The target is (4S)-4-hydroxy-5-phosphonooxypentane-2,3-dione isomerase from Pseudomonadota.

Target sequence: MFAVVVTFEIEQERMEEFLPAMQANARQSLAQEPGCHQFDVCTDPSRPAEVFLYELYSDAAAFAEHLDSAHFKTFDRVVAPMIRAKTVSTYSKVVQ

Starting antibody Fv, numbered sequentially along each chain: VH: QVQLQQSGPRLVRPSQTLSLTCAISGDSISNSDAFWSWIRQSPSRGLEWLGRTRASSGSPNDYAVSVKSRITVNPDTSRNQFTLQLNSVTPEDTALYYCARLFLDYDEGYAYFDYWGQGTLVTVSS VL: QSALTQPASVSGSPGQSITISCTGTSSDIGYYDDVSWYQQHPDKAPKVLLYEVKKRPSGVSSRFSGSKSGNTASLTISGLQAEDQADYHCSSFARGGYYVFGGGTKLTVL

Here is the predicted structure of the unmutated complex.
Amino acid sequence: MFAVVVTFEIEQERMEEFLPAMQANARQSLAQEPGCHQFDVCTDPSRPAEVFLYELYSDAAAFAEHLDSAHFKTFDRVVAPMIRAKTVSTYSKVVQ
Amino acid sequence: QVQLQQSGPRLVRPSQTLSLTCAISGDSISNSDAFWSWIRQSPSRGLEWLGRTRASSGSPNDYAVSVKSRITVNPDTSRNQFTLQLNSVTPEDTALYYCARLFLDYDEGYAYFDYWGQGTLVTVSS
Amino acid sequence: QSALTQPASVSGSPGQSITISCTGTSSDIGYYDDVSWYQQHPDKAPKVLLYEVKKRPSGVSSRFSGSKSGNTASLTISGLQAEDQADYHCSSFARGGYYVFGGGTKLTVL
């Protein structure tokens, strides 16, 4: 398993637009990518501008296929102006 | 086939508002796979993206930083058109103004400005 | 001042190949692989030649090809023809979610 951890800080006025788009991207990734096994979209009321993703893929190549997918590329172009900050960390060793 | 037909005044005085309209045929302004954009062209700056809109209610538009304080782009779903308003114009706003569609192909994952209006040369002068 | 730098002019003879460069900051052109090229004949609106660095829309000649290395994208026109005489503009989707253009390149076919 290959884990991808993403933290977003979203522009305050764009969160209502961002979350449905991210949730649709998560659903499409799980439905259409054989190598995407988990895609959690997490929020916390105490941090209203933060969105946290936990994603699991078969391997690094499966994550690369996610990044090349039409649904991800289109999502990314739509939401890019909403993002104040984005941090991505990857983990090649996962124990479940 | 998609066509974009522009209209609006060609001469605007300094400090006034530049207003242009782009009428859409062969597509709907409510097409969720498209952004409707304004781009201008001048000899000194070349092509310059100004901003884009979707017909999503309540969502802010995306504008270029250089004009963000003066620009408004409004969709009009009842007339299948969108407008540009640029406030407090100066002679530096003299340009050939284009409207354009940015199509988002969810199946192929591409985006580019595929249909352009005919262009409207707007002169800002006393 | 344009966000992307292109040569102001380039020339070539029929049958030759030419290349037009497009350079910017990592934020403007180096962050996404989303560079497009537009051809503009006099008194006409721009028409797309390439998108996503090197992909061609249907109906665009394979004589147009593209590449990108770091913060520089390139348009190559092979087998130059008289009708290729036009202005050429690069564009990029920049990190902040906006579009930037080059200043344009005038191609003269000698």

All structures and binding effects described here are computed predictions, not laboratory measurements.

## Candidate 1

Light-chain p.Phe93Trp enlarges a ring resting against target Arg77 and Ala80, and light-chain p.Gly97Tyr replaces a glycine grazing target Ala80 and Pro81. Against the starting design, the first incumbent, the pair is predicted to make a far poorer binder. No reliable pose emerges. Crowding is plausible, but neither mutation is tested alone.

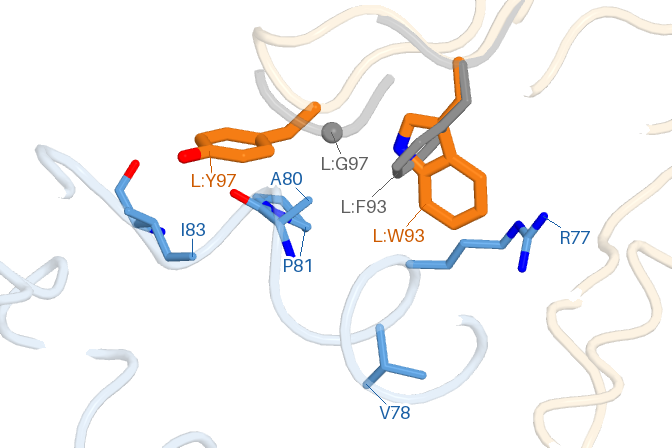
Light-chain p.Phe93Trp and p.Gly97Tyr near target Arg77, Ala80 and Pro81, with old side chains gray, new ones orange and target residues blue. Here and below, any dashes link polar atoms that lie close in one sampled model; some don't hold up in repeat predictions, and the text doesn't count them.

## Candidate 2

Heavy-chain p.Gly109Ser alters a residue whose backbone hydrogen-bonds to target Arg77, alongside light-chain p.Gly97Leu beside target Ala80 and Pro81. The substitutions sharply reduce predicted affinity. The complex cannot be modelled confidently, and losing either glycine might disturb its loop.

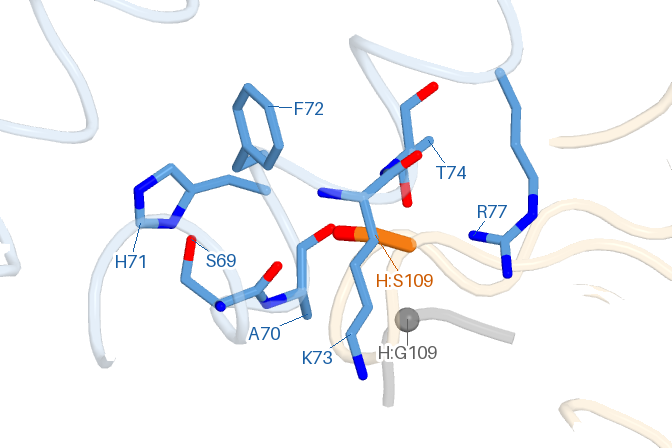
Heavy-chain p.Gly109Ser near target Lys73, Thr74 and Arg77.

## Candidate 3

Heavy-chain p.Phe35Leu removes a ring lying against target Val78, and heavy-chain p.Gly109Thr changes the backbone partner of target Arg77. Modelled binding deteriorates greatly versus the incumbent. Without a trustworthy pose, lost packing and a poorly fitting branched threonine both remain possible causes.

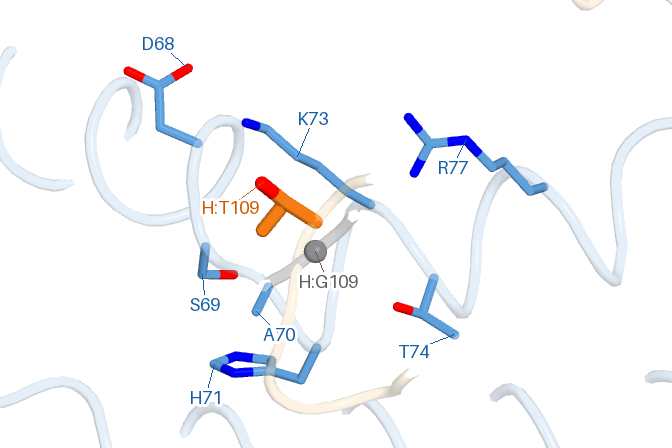
Heavy-chain p.Gly109Thr near target Ala70, Thr74 and Arg77.

## Candidate 4

Heavy-chain p.Asp105Ser changes a marginal contact with target Thr74, while light-chain p.Phe93Arg replaces the ring against target Arg77 and Ala80. Versus the incumbent, this candidate is predicted to bind far worse. Its placement is uncertain, though a new positive charge could repel target Arg77.

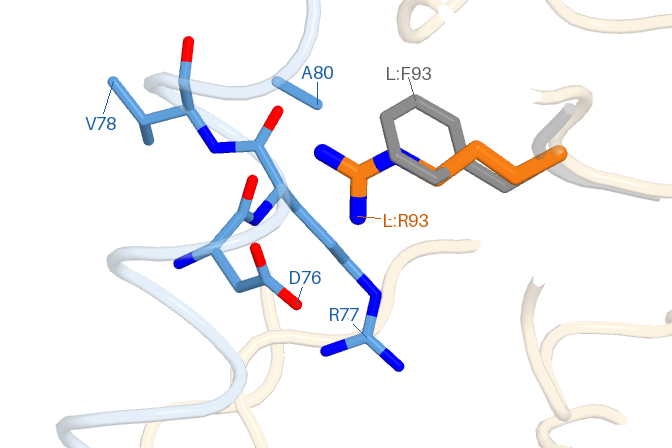
Light-chain p.Phe93Arg near target Asp76, Arg77 and Ala80.

## Candidate 5

Heavy-chain p.Arg54Leu and light-chain p.Gly96Phe change residues that only brush the target, the first at Val78 and the second at Ala80 and Pro81. If both are made, the antibody is expected to bind much worse. No dependable pose results, and such faint original contacts do not explain the loss.

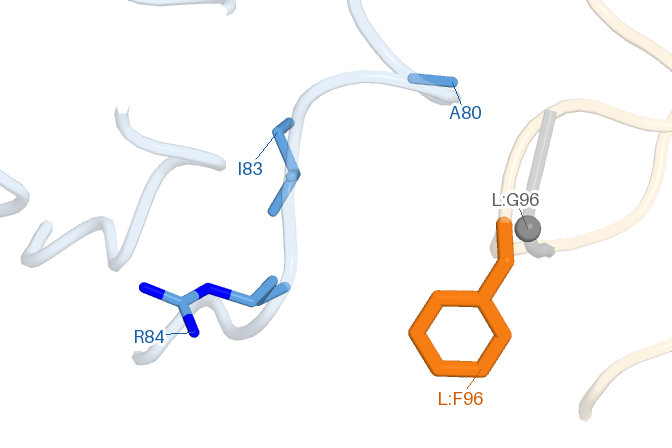
Light-chain p.Gly96Phe near target Ala80, Ile83 and Arg84.

## Candidate 6

Heavy-chain p.Ser59Asn alters a glancing contact with target Glu17, while heavy-chain p.Gly109Asp and light-chain p.Phe93Arg replace two partners of target Arg77. With all three in place, predicted binding is far weaker. The pose is unresolved. Both candidates with light-chain Arg93 fare badly, which fits charge repulsion without proving it.

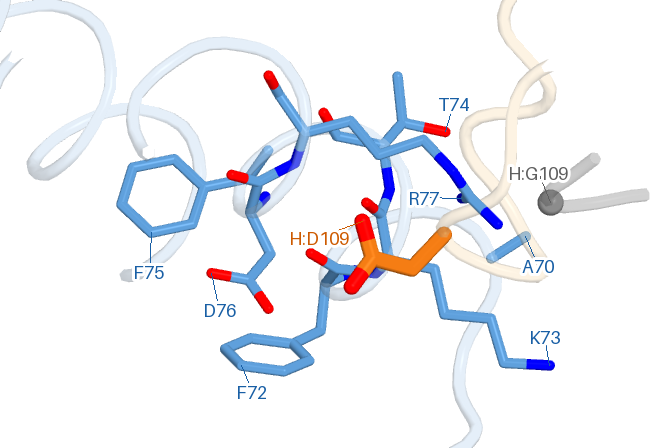
Heavy-chain p.Gly109Asp near target Lys73, Thr74 and Arg77.

## Candidate 7

Light-chain p.Tyr32His replaces a ring leaning on target Asp76, and light-chain p.Arg95Glu reverses a charge with no lasting target contact. Against the incumbent, the pair is predicted to make a better binder, and both mutations carry forward.

Light-chain His32 and Tyr31 now hydrogen-bond to target Asp76, and light-chain Lys55 no longer sits close to the like charge of target Lys73. Light-chain Glu95 stays out of steady contact. Hydrogen bonding probably suits the carboxylate better than packing alone, although the charge reversal may also help at a distance.

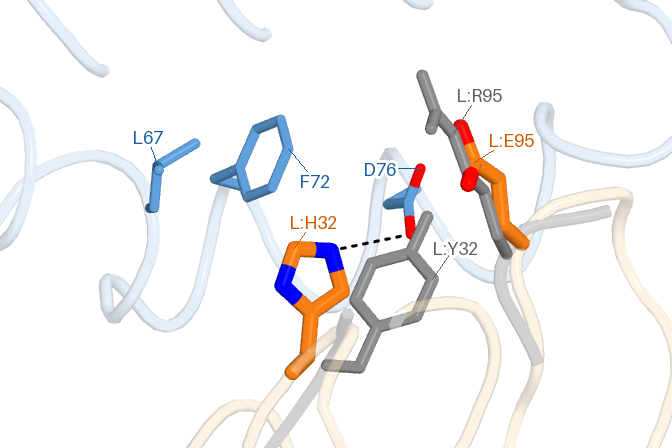
Light-chain p.Tyr32His and p.Arg95Glu, with target Leu67, Phe72 and Asp76.

## Candidate 8

Heavy-chain p.Ala111Leu enlarges a side chain tucked against target Arg77, and light-chain p.Gly96Ile adds bulk where glycine skims target Ala80 and Pro81. The substitutions greatly reduce computed affinity relative to the new incumbent. No convincing pose is found, perhaps because one or both sites lack room.

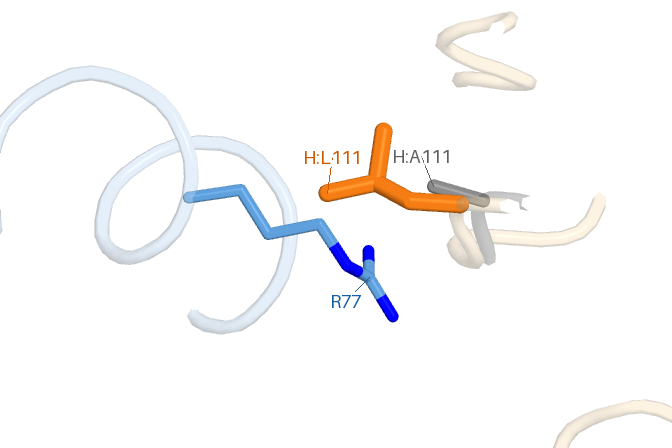
Heavy-chain p.Ala111Leu beside target Arg77.

## Candidate 9

Heavy-chain p.Tyr106Arg, p.Glu108Lys and p.Gly109Ala change residues that respectively rest on target Thr74, graze Ala70 and hydrogen-bond to Arg77. Predicted binding deteriorates steeply versus the incumbent. The geometry is uncertain, but a more positive loop would seem ill suited to target Lys73 and Arg77.

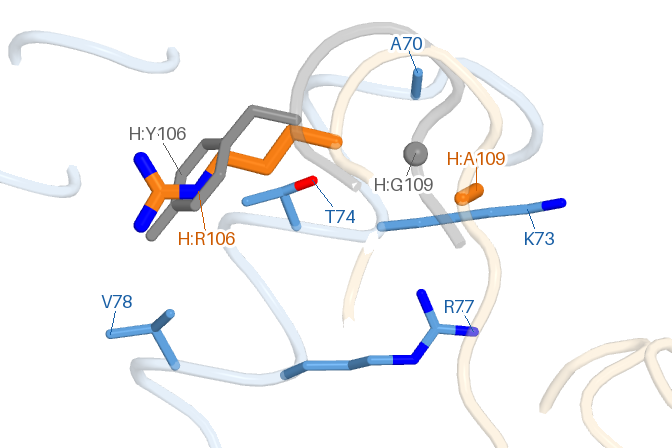
Heavy-chain p.Gly109Ala and p.Tyr106Arg near target Lys73, Thr74 and Arg77.

## Candidate 10

Heavy-chain p.Ser56Ile changes a residue with no persistent target contact, and heavy-chain p.Asp105Ser one that just reaches target Thr74. Versus the incumbent, the pair binds better in the model, and both are kept. Contacts are essentially unchanged and do not explain the gain. The result does suggest that light-chain p.Phe93Arg is the main liability in candidate 4.

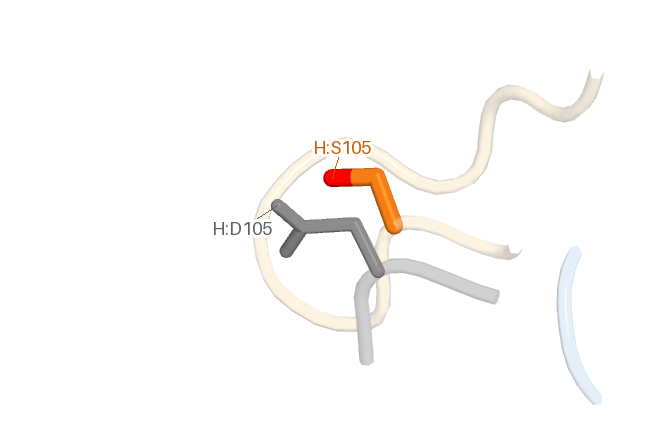
Heavy-chain p.Asp105Ser, with no target residue close enough to draw.

## Candidate 11

Light-chain p.Phe93Val removes the ring now touching target Asp76, Arg77 and Ala80, while light-chain p.Gly97Met adds a side chain beside target Ala80 and Pro81. If both are made, binding is expected to be far worse. There is no reliable pose. Valine may cover too little surface, or methionine may crowd the helix.

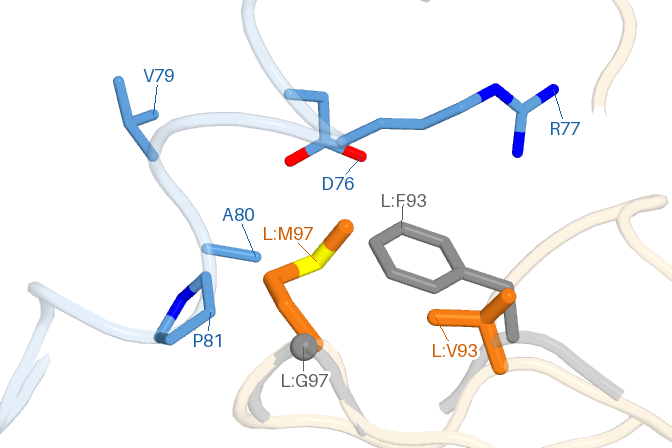
Light-chain p.Gly97Met and p.Phe93Val near target Arg77, Ala80 and Pro81.

## Candidate 12

Heavy-chain p.Glu108Met changes a slight contact with target Ala70, and light-chain p.Tyr31Gln replaces a tyrosine that has no steady target contact in this incumbent. With these in place, the antibody is predicted to bind much more weakly. Methionine still grazes Ala70 and glutamine gains no partner, so the contacts leave the drop unexplained.

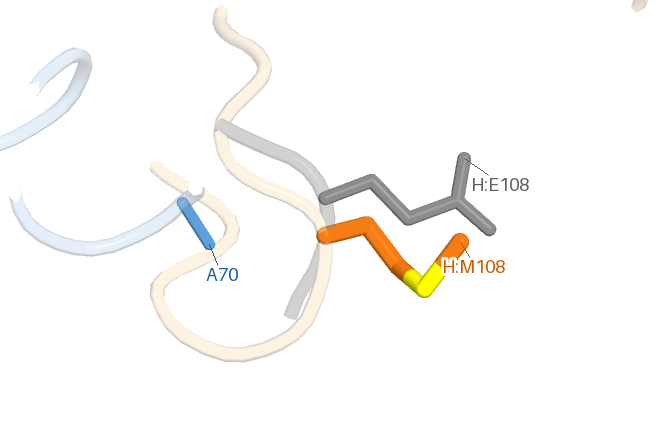
Heavy-chain p.Glu108Met beside target Ala70.

## Candidate 13

Heavy-chain p.Arg52Asp replaces an arginine that hydrogen-bonds to the backbone of target Arg77, and light-chain p.Glu95Val changes a residue lacking a regular target partner. Against the incumbent, they are predicted to leave a far poorer binder. No clear pose emerges. Aspartate is shorter and cannot donate that hydrogen bond, which probably contributes.

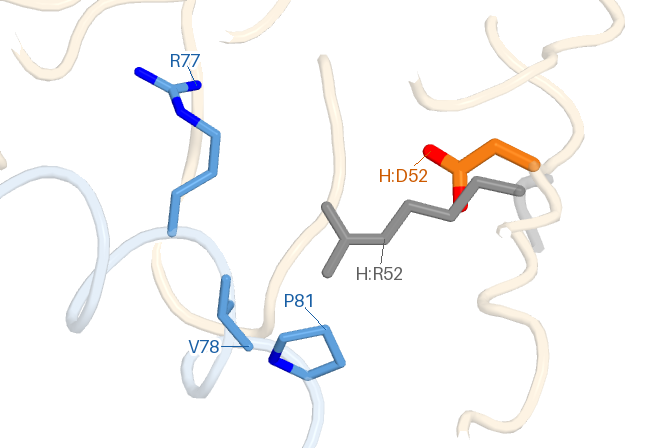
Heavy-chain p.Arg52Asp near target Arg77, Val78 and Pro81.

## Candidate 14

Heavy-chain p.Glu108Asp shortens a side chain brushing target Ala70, and light-chain p.Gly97Ala adds a methyl group beside target Ala80 and Pro81. The substitutions strongly reduce predicted affinity, and the pose is uncertain. Every candidate replacing light-chain Gly97 fares badly, hinting that the loop needs glycine there, though each carries a second mutation.

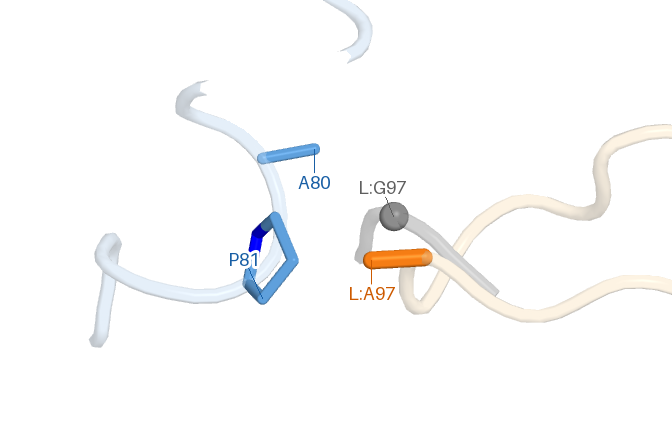
Light-chain p.Gly97Ala beside target Ala80 and Pro81.

## Candidate 15

Light-chain p.Phe93Tyr adds a hydroxyl to the ring against target Asp76, Arg77 and Ala80. It comes with light-chain p.Glu95Ser, at a site without steady contact, and p.Gly96Ser, at the edge of target Ala80 and Pro81. Computed binding deteriorates sharply versus the incumbent.

Light-chain Tyr93 hydrogen-bonds to target Asp76 and to the backbones of Asp76 and Arg77, while the serines add no contacts. However, light-chain His32 loses its bond to Asp76. The hydroxyl may displace a better partner, so new hydrogen bonds need not mean a net gain.

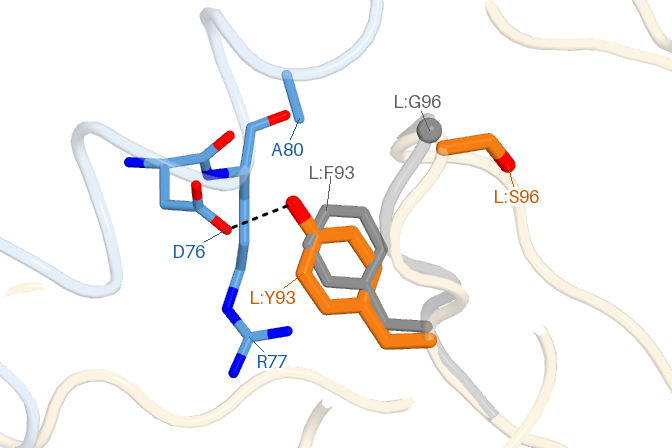
Light-chain p.Phe93Tyr and p.Gly96Ser near target Asp76, Arg77 and Ala80.

## Candidate 16

Heavy-chain p.Ser59Tyr, heavy-chain p.Gly109Phe and light-chain p.His32Arg replace residues that, in the incumbent, hydrogen-bond to target Glu17, Arg77 and Asp76 respectively. This candidate is predicted to bind better than the incumbent and takes its place.

Heavy-chain Phe109 lies across target Ala70, Lys73, Thr74 and Arg77, and heavy-chain Tyr59 rests on target Glu17. Light-chain Arg32 forms a salt bridge with target Asp76, despite nearby positive charges on target Arg77 and Lys86. Heavy-chain Arg54 gains a salt bridge to target Glu17, and the backbones of heavy-chain Ser105 and Tyr106 hydrogen-bond to target Thr74 and His71 respectively. Target Arg77 loses its packing with heavy-chain Ala111 and its salt bridge with light-chain Glu52.

A broad ring may repay the loss of heavy-chain Gly109 where smaller replacements cannot, but no candidate isolates that position.

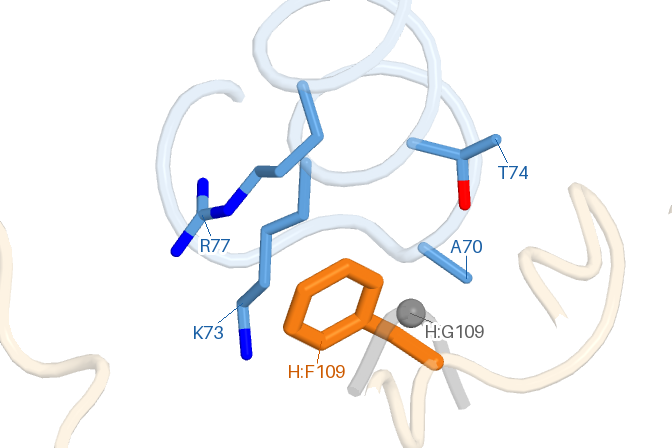
Heavy-chain p.Gly109Phe with target Ala70, Lys73, Thr74 and Arg77.

## Final design

Candidate 16 is the best overall and is predicted to bind far better than the start, with a confidently modelled interface. It carries heavy-chain p.Ser56Ile, p.Ser59Tyr, p.Asp105Ser and p.Gly109Phe, plus light-chain p.Tyr32Arg and p.Arg95Glu.

Final sequence: VH: QVQLQQSGPRLVRPSQTLSLTCAISGDSISNSDAFWSWIRQSPSRGLEWLGRTRAISGYPNDYAVSVKSRITVNPDTSRNQFTLQLNSVTPEDTALYYCARLFLSYDEFYAYFDYWGQGTLVTVSS VL: QSALTQPASVSGSPGQSITISCTGTSSDIGYRDDVSWYQQHPDKAPKVLLYEVKKRPSGVSSRFSGSKSGNTASLTISGLQAEDQADYHCSSFAEGGYYVFGGGTKLTVL

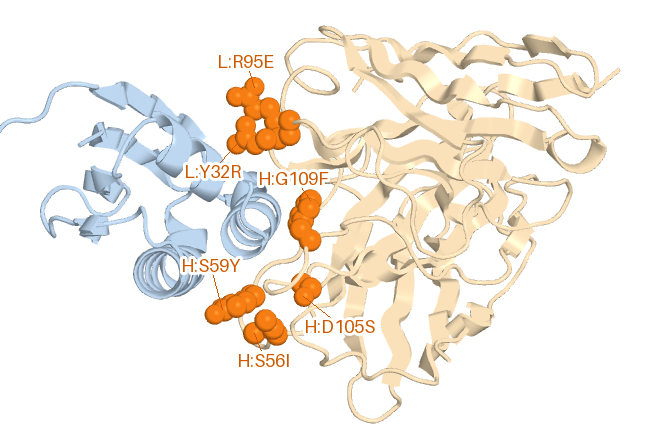
The final complex, with the target pale blue, the binder pale orange and side chains that differ from the start as orange spheres.

## What the target wants

The predictions favor surrounding target Arg77 with nonpolar side chains (heavy-chain Leu104 and Phe109, light-chain Phe93), an acid for its charge (light-chain Asp34) and a donor for its backbone (heavy-chain Arg52). Aromatic heavy-chain Phe35 and Tyr106 cover the adjoining helical surface around target Val78 and Thr74.

Opposite charges pair around this core: light-chain Arg32 and Glu52 meet target Asp76 and Lys73, while heavy-chain Arg54 and Asp62 meet target Glu17 and Arg14.

Because the mutations come in groups, single-position lessons are inferences. The predictions favor keeping light-chain Phe93, Gly96 and Gly97 and heavy-chain Glu108 and Ala111. They disfavor an acid at heavy-chain 52, small replacements for glycine at heavy-chain 109, and positive charge at heavy-chain 106 and 108.